The starting design is an antibody Fv directed at a GntR family transcriptional regulator from Alteromonadales, possibly a single domain of it. All structures and binding effects described here come from computation rather than experiment.

Target sequence: MSDAENLLLEKRLRVFLDKDHALRDIIGYLCQNYNVGDKIPSERDLDIEVGYSRTKVREALIRLDCFGYIDISHGKANRLLKSFKAVLE

Starting design: VH: EVQLVESGGGLVKPGGSLRLSCAASGFDFYYYMMSWVRQTPEKRLEWVATIAALKGKQYFPDSVQGRFTISRDNAKNSLYLQMNSLRAEDTAVYYCARDYPQSGGPGLGSWGQGTTVTVSS VL: DIVMTQTPLSLSVTPGQPASISCKSSQSLVDSYGDNRLNWYLQKPGQSPQLLIYLASNRFSGVPDRFSGSGSGTDFTLKISRVEAEDVGVYYCLQYLTFPLTFGGGTKVEIK

Predicted starting complex, target first:
Amino acid sequence: MSDAENLLLEKRLRVFLDKDHALRDIIGYLCQNYNVGDKIPSERDLDIEVGYSRTKVREALIRLDCFGYIDISHGKANRLLKSFKAVLE
Amino acid sequence: EVQLVESGGGLVKPGGSLRLSCAASGFDFYYYMMSWVRQTPEKRLEWVATIAALKGKQYFPDSVQGRFTISRDNAKNSLYLQMNSLRAEDTAVYYCARDYPQSGGPGLGSWGQGTTVTVSS
Amino acid sequence: DIVMTQTPLSLSVTPGQPASISCKSSQSLVDSYGDNRLNWYLQKPGQSPQLLIYLASNRFSGVPDRFSGSGSGTDFTLKISRVEAEDVGVYYCLQYLTFPLTFGGGTKVEIK
């Protein structure tokens, strides 16, 4: 993905972070607890770990997939593909 | 370094109440699940309660459900266990534990020193 | 609930000799990623439990390499290649796959 495409996705994600407290909270949790390449929690485990509803967790994971932070399409364990540090600043 | 310090244990009569505290330091408390585990006089370890990170959803075994409440004050980096309707079988050393460290999820990876609760007439 | 069964209940070992502790679960401990959610703890006399092994086989930070964990599914083993005086205490396994979290009954290790 080009540098220009990455900057556009980052800008779009920041807009969601300003409007969606649950998304921002979950991203903060993942940033604190996982590094690039780590397996992130399953939908079920993340629900248990952070205490948001399964629906809120699913919505967050879908957005992270759309923005290239994880890849849901394979039906396997999701791994963190990109750092959240730039969007949380 | 991770530190967990429990307090509030003591002697209480059956049917009484007691509130345990755990002061946490050395990590970003808001982002971790926290648990209470107790050790009976027979040295059996029993899970008592877990509170989620962030929204603080609570989890309990049937043996304490409805009698115990787990809570956290993220501003004070403190975990609490409110124990009501205490019974003799609740006599134990109560440990505070951090549930998910960063290294791939080792569960109950850091434990405090424990505080003793005795329920006796 | 997942029942955790430890054997033996106690073990008396001559210093320098190996020790082996078994933990068997009533259900598989394999999670959706293929990892076994089984931990081993040591509680030394007068101390709180300390983590030795997580995810069945990973040594926690600072744990000597004489400790190793193995097994999968329902059958797990903790091995101490050469028991030292500081290894005395009670060893516990824990499953953390599902609530309620459940511990084994403990194995007391003593020096002969």

Residues are numbered sequentially along each chain. HC and LC mark the antibody's heavy and light chains, and unmarked residues belong to the target.

The HC lies across two helical stretches. CDR-H1 meets D25 to N33, while CDR-H2 follows D47 to Y52, with HC L54 reaching both. CDR-L1 rests LC Y33 against the loop from K39 to S42 and forms salt bridges from LC D35 to K39 and from LC R37 to D45. This design is the first baseline, and each mutant is built on and compared with the best design so far.

## HC Y59L and LC Y33R

The mutant combining HC Y59L with LC Y33R underperforms in silico. HC Y59 lies against I48 and hydrogen bonds to its backbone, whereas leucine only grazes it. LC R33 bonds with K39 but gives up the tyrosine's contacts with I40, P41, S42 and A77. Either loss could be responsible.

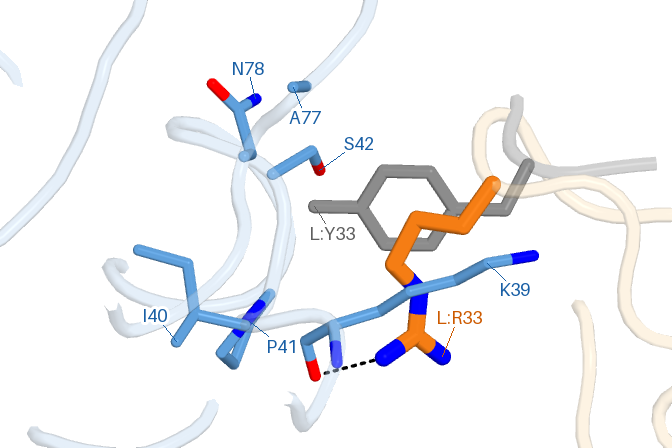
LC Y33R near K39, P41 and A77, with the old side chain gray, the new one orange and target residues blue. Dashes in these pictures mark polar contacts in a single prediction; the text counts only contacts that most of the models share.

## HC A53L and HC Y100H

With HC A53L and HC Y100H, predicted affinity falls sharply, and the complex cannot be modelled reliably. HC A53 nestles against Y29 while its backbone bonds to that of E49, so leucine may be too large. HC Y100 only brushes N33, but its edit cannot be excluded as a cause.

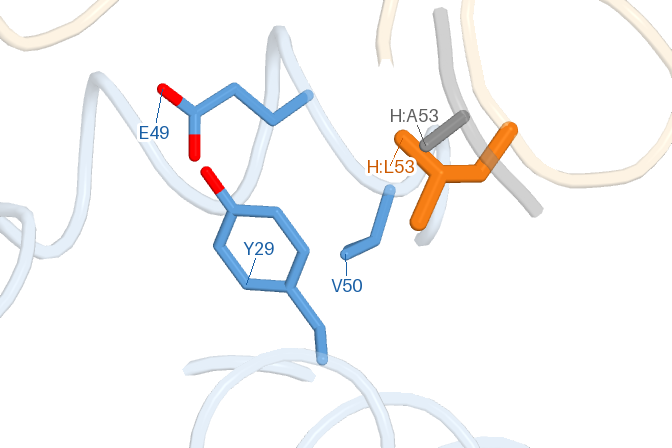
HC A53L with Y29, E49 and V50.

## HC Y59K and LC Y33F

Pairing HC Y59K with LC Y33F is inferior by the score. Lysine finds no lasting partner in place of I48. Phenylalanine still lies against P41 and A77 but, lacking a hydroxyl, loses the bonds to the I40 and S42 backbone. Both tyrosines' hydrogen bonds vanish together, so their contributions cannot be separated.

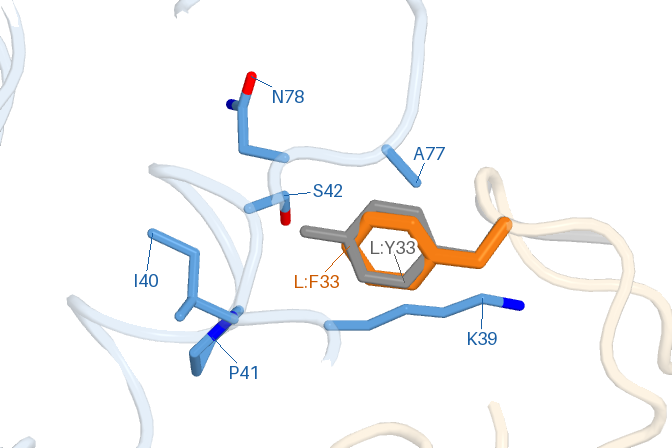
LC Y33F beside I40, P41, S42 and A77.

## HC D28S and HC Y30T

Predicted affinity falls with HC D28S and HC Y30T. Either residue at HC 28 merely skims Q32. HC Y30, however, leans on D25 and hydrogen bonds to it, and the shorter threonine holds no target contact, making this the likelier cause.

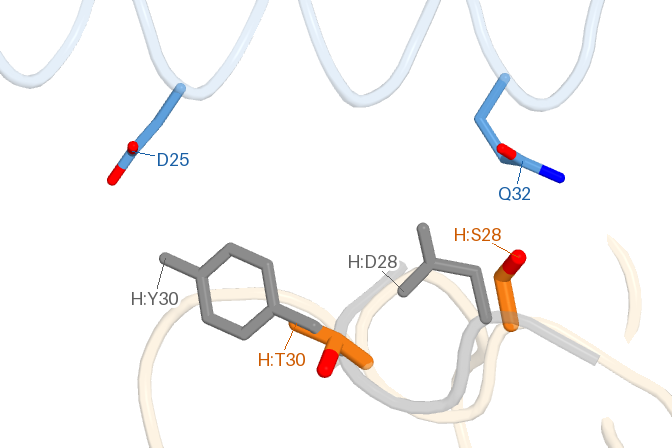
HC Y30T and HC D28S with D25 and Q32.

## HC A53Y

HC A53Y underperforms in silico by a wide margin, and no dependable binding mode emerges. This edit stands alone, so the loss belongs to HC 53. An aromatic ring probably cannot fit where alanine meets Y29 and the backbone approaches E49.

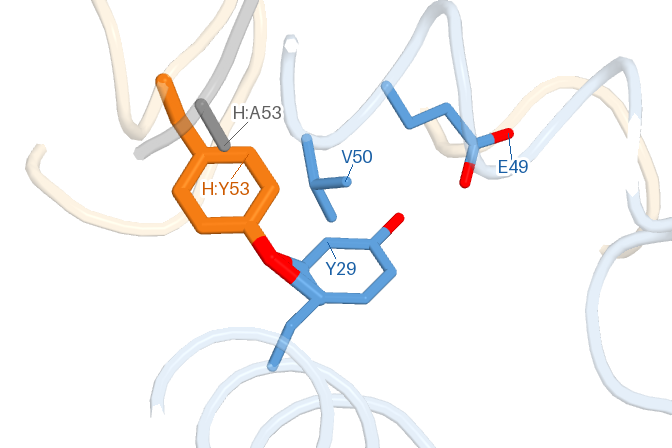
HC A53Y among Y29, E49 and V50.

## HC M33H

The HC M33H mutant is inferior by the score. Methionine rests against E49, whereas histidine contacts Y29 and hydrogen bonds to it. CDR-H1 gains contacts with D25 and Q32, but CDR-H2 loses the HC A53 bond to E49, the HC A52 contact with V50 and the HC L54 contact with Y52. The rigid, polar ring seems to trade away the more valuable interactions.

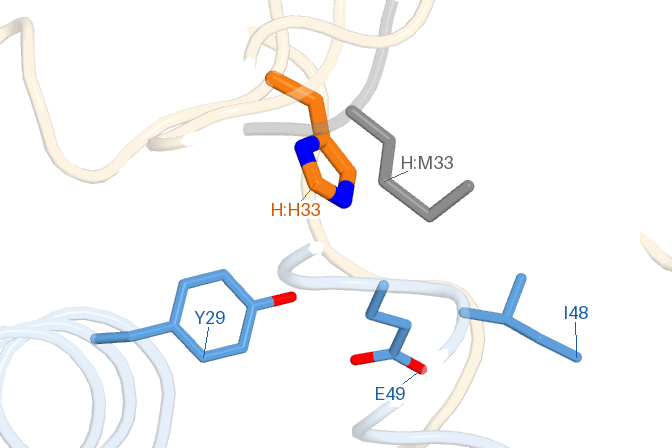
HC M33H with Y29, I48 and E49.

## HC A53G and HC L54R

HC A53G together with HC L54R brings a steep fall in predicted affinity and leaves the binding mode uncertain. Glycine removes the methyl group facing Y29 and may loosen the loop. Arginine puts a charge where leucine sits among D25, Y29, V50 and Y52, a largely hydrophobic setting. Either could disrupt binding.

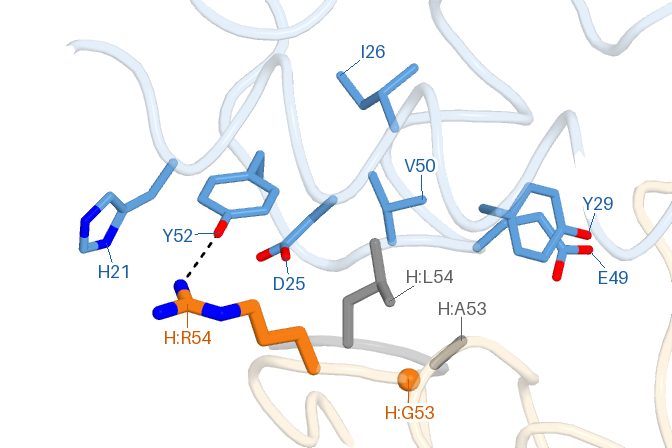
HC L54R and HC A53G near D25, Y29, V50 and Y52.

## HC Y59R and LC R37L

Introducing HC Y59R and LC R37L lowers predicted affinity. HC R59 stays against I48 but makes no bond to its backbone, and LC L37 forfeits the salt bridge to D45. The cost may come from either missing polar interaction.

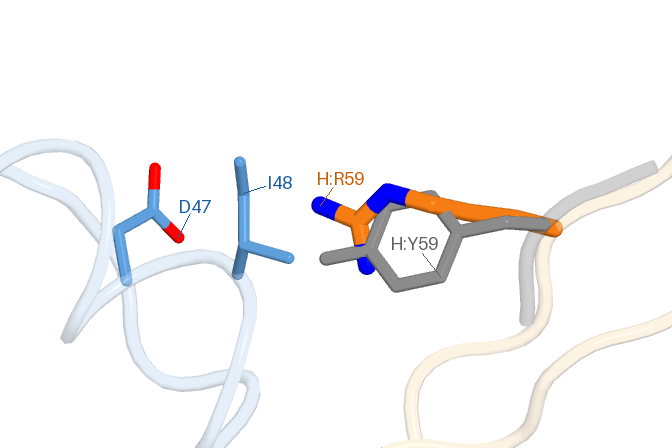
HC Y59R beside D47 and I48.

## HC K57R

HC K57R outperforms the baseline in silico. Arginine keeps lysine's salt bridge to D47 and its contact with G51, and adds hydrogen bonds to the backbone of D47, G51 and Y52. Its guanidinium group can donate in several directions, which probably suits the carbonyls exposed where this helix ends. The mutant becomes the baseline.

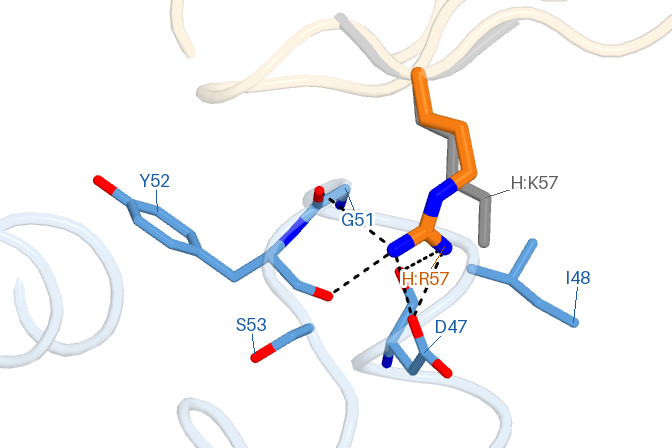
HC K57R with D47, G51 and Y52.

## HC R57I and LC R37E

The mutant carrying HC R57I and LC R37E is far inferior by the score, with no trustworthy placement on the target. Isoleucine cannot supply arginine's salt bridge or side-chain hydrogen bonds, and glutamate would face D45 with a like charge. Both edits plausibly clash with this acidic surface.

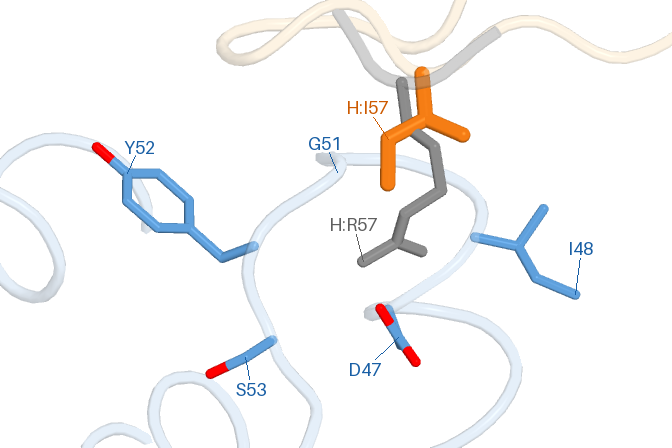
HC R57I near D47, G51 and Y52.

## HC A53W and LC Y33Q

Predicted affinity drops heavily with HC A53W and LC Y33Q, and the model fails to settle on a complex. Tryptophan probably overfills the space beside Y29, as tyrosine appears to. Glutamine also removes the LC Y33 ring and hydroxyl, which in this baseline engage the K39 to S42 loop, A77 and N78.

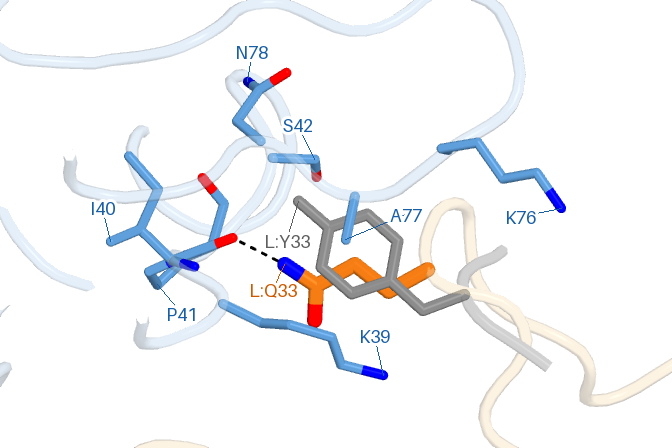
LC Y33Q with K39, P41, S42, A77 and N78.

## HC L54Y and LC S32G

Combining HC L54Y with LC S32G underperforms badly in silico and yields no credible arrangement of the partners. LC S32 makes only glancing contact with S42, so suspicion falls on tyrosine crowding the leucine's site between Y29, V50 and Y52. A more flexible CDR-L1 could also contribute.

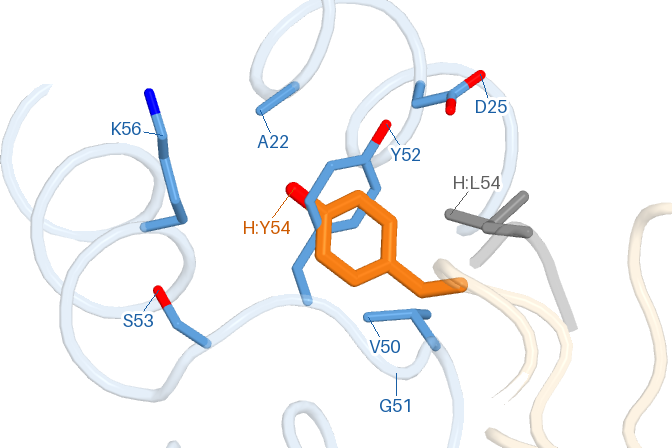
HC L54Y laid onto the earlier design's pose, near D25, V50 and Y52.

## HC D28S

On its own, HC D28S leaves predicted affinity essentially unchanged. Serine, like aspartate, stays at the fringe of Q32, and a new contact between HC L54 and I26 brings no evident gain. This supports HC Y30T as the costly edit in the earlier pair. The baseline keeps HC D28.

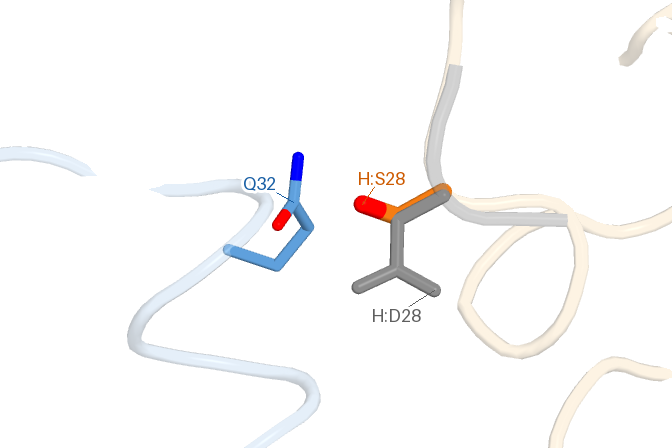
HC D28S beside Q32.

## HC M33L and HC K55Q

With HC M33L and HC K55Q, predicted affinity rises. Leucine preserves the contact with E49 that histidine loses. Glutamine retains the backbone bond to V50 and the contacts with G51 and Y52, and adds a hydrogen bond to Y52. That bond may explain the gain, but neither edit is tested alone. Both enter the baseline.

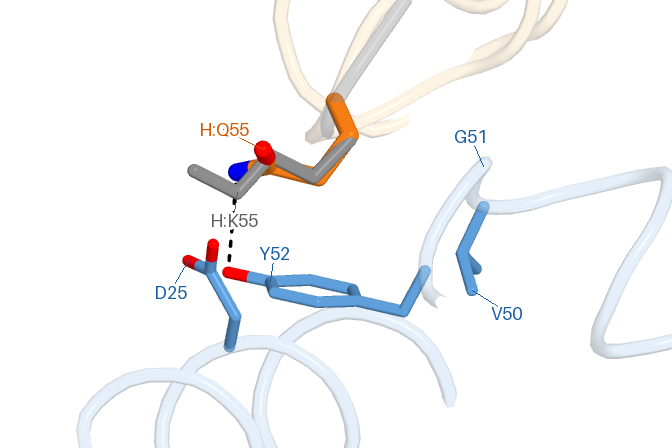
HC K55Q with V50, G51 and Y52.

## LC Y33D

LC Y33D proves inferior by the score. Aspartate reaches only A77, abandoning the tyrosine's contacts along K39 to S42 and its bond to the N78 backbone. A new bond from HC S103 to E49 does not compensate. The site appears to need the tyrosine's reach, ring and hydrogen-bond donor.

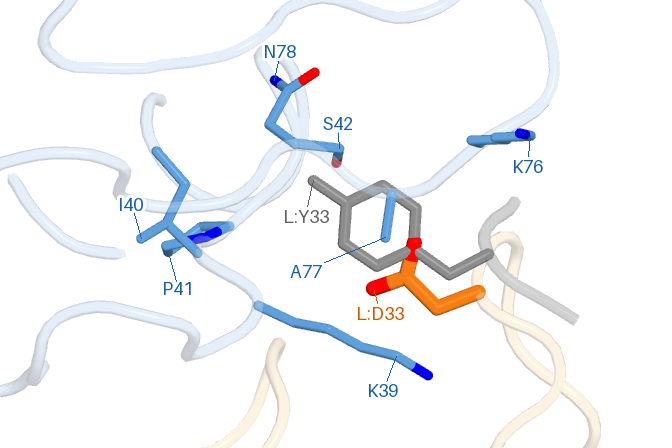
LC Y33D with K39, P41, S42, A77 and N78.

## HC D28N and HC A52S

The mutant with HC D28N and HC A52S ties with the baseline in silico. Asparagine remains marginal to Q32, and serine meets V50 as alanine does, without adding a hydrogen bond. Neither edit is carried forward.

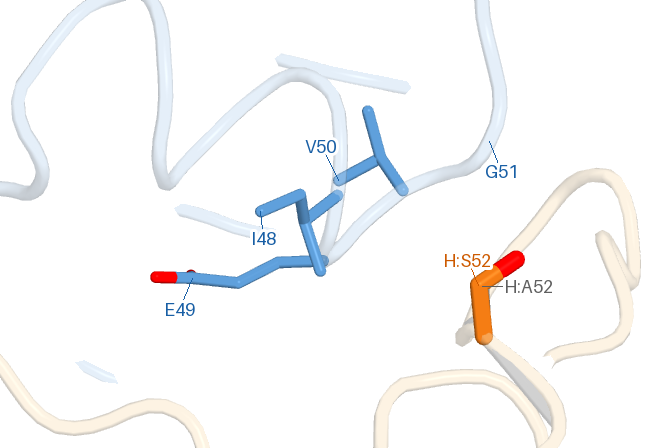
HC A52S beside E49 and V50.

## The resulting design

The best design carries HC M33L, HC K55Q and HC K57R. It outperforms the starting design in silico, and its interface is predicted with confidence.

Final design: VH: EVQLVESGGGLVKPGGSLRLSCAASGFDFYYYLMSWVRQTPEKRLEWVATIAALQGRQYFPDSVQGRFTISRDNAKNSLYLQMNSLRAEDTAVYYCARDYPQSGGPGLGSWGQGTTVTVSS VL: DIVMTQTPLSLSVTPGQPASISCKSSQSLVDSYGDNRLNWYLQKPGQSPQLLIYLASNRFSGVPDRFSGSGSGTDFTLKISRVEAEDVGVYYCLQYLTFPLTFGGGTKVEIK

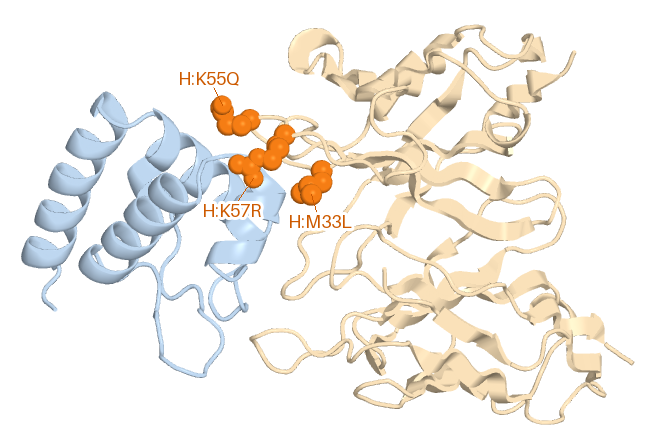
The final complex, with the target pale blue, the binder pale orange and side chains that differ from the start as orange spheres.

The predictions favor a closely fitted CDR-H2 along D47 to Y52: alanine at HC 53 against Y29, leucine at HC 54 among the hydrophobic residues, and arginine at HC 57 for D47 and the nearby backbone. Glutamine at HC 55 and leucine at HC 33 are favored as a pair. Tyrosine is preferred at LC 33 for the loop around P41, and probably at HC 30 for D25. HC Y59 against I48 and LC R37 opposite D45 also seem worth keeping, although they are changed only alongside other edits. HC 28 and HC 52 tolerate the small polar replacements tried.

The models argue against bulk at HC 53, histidine at HC 33 and aspartate at LC 33. Less certainly, they disfavor large or charged replacements at HC 54 and the removal of positive charge facing D45 and D47.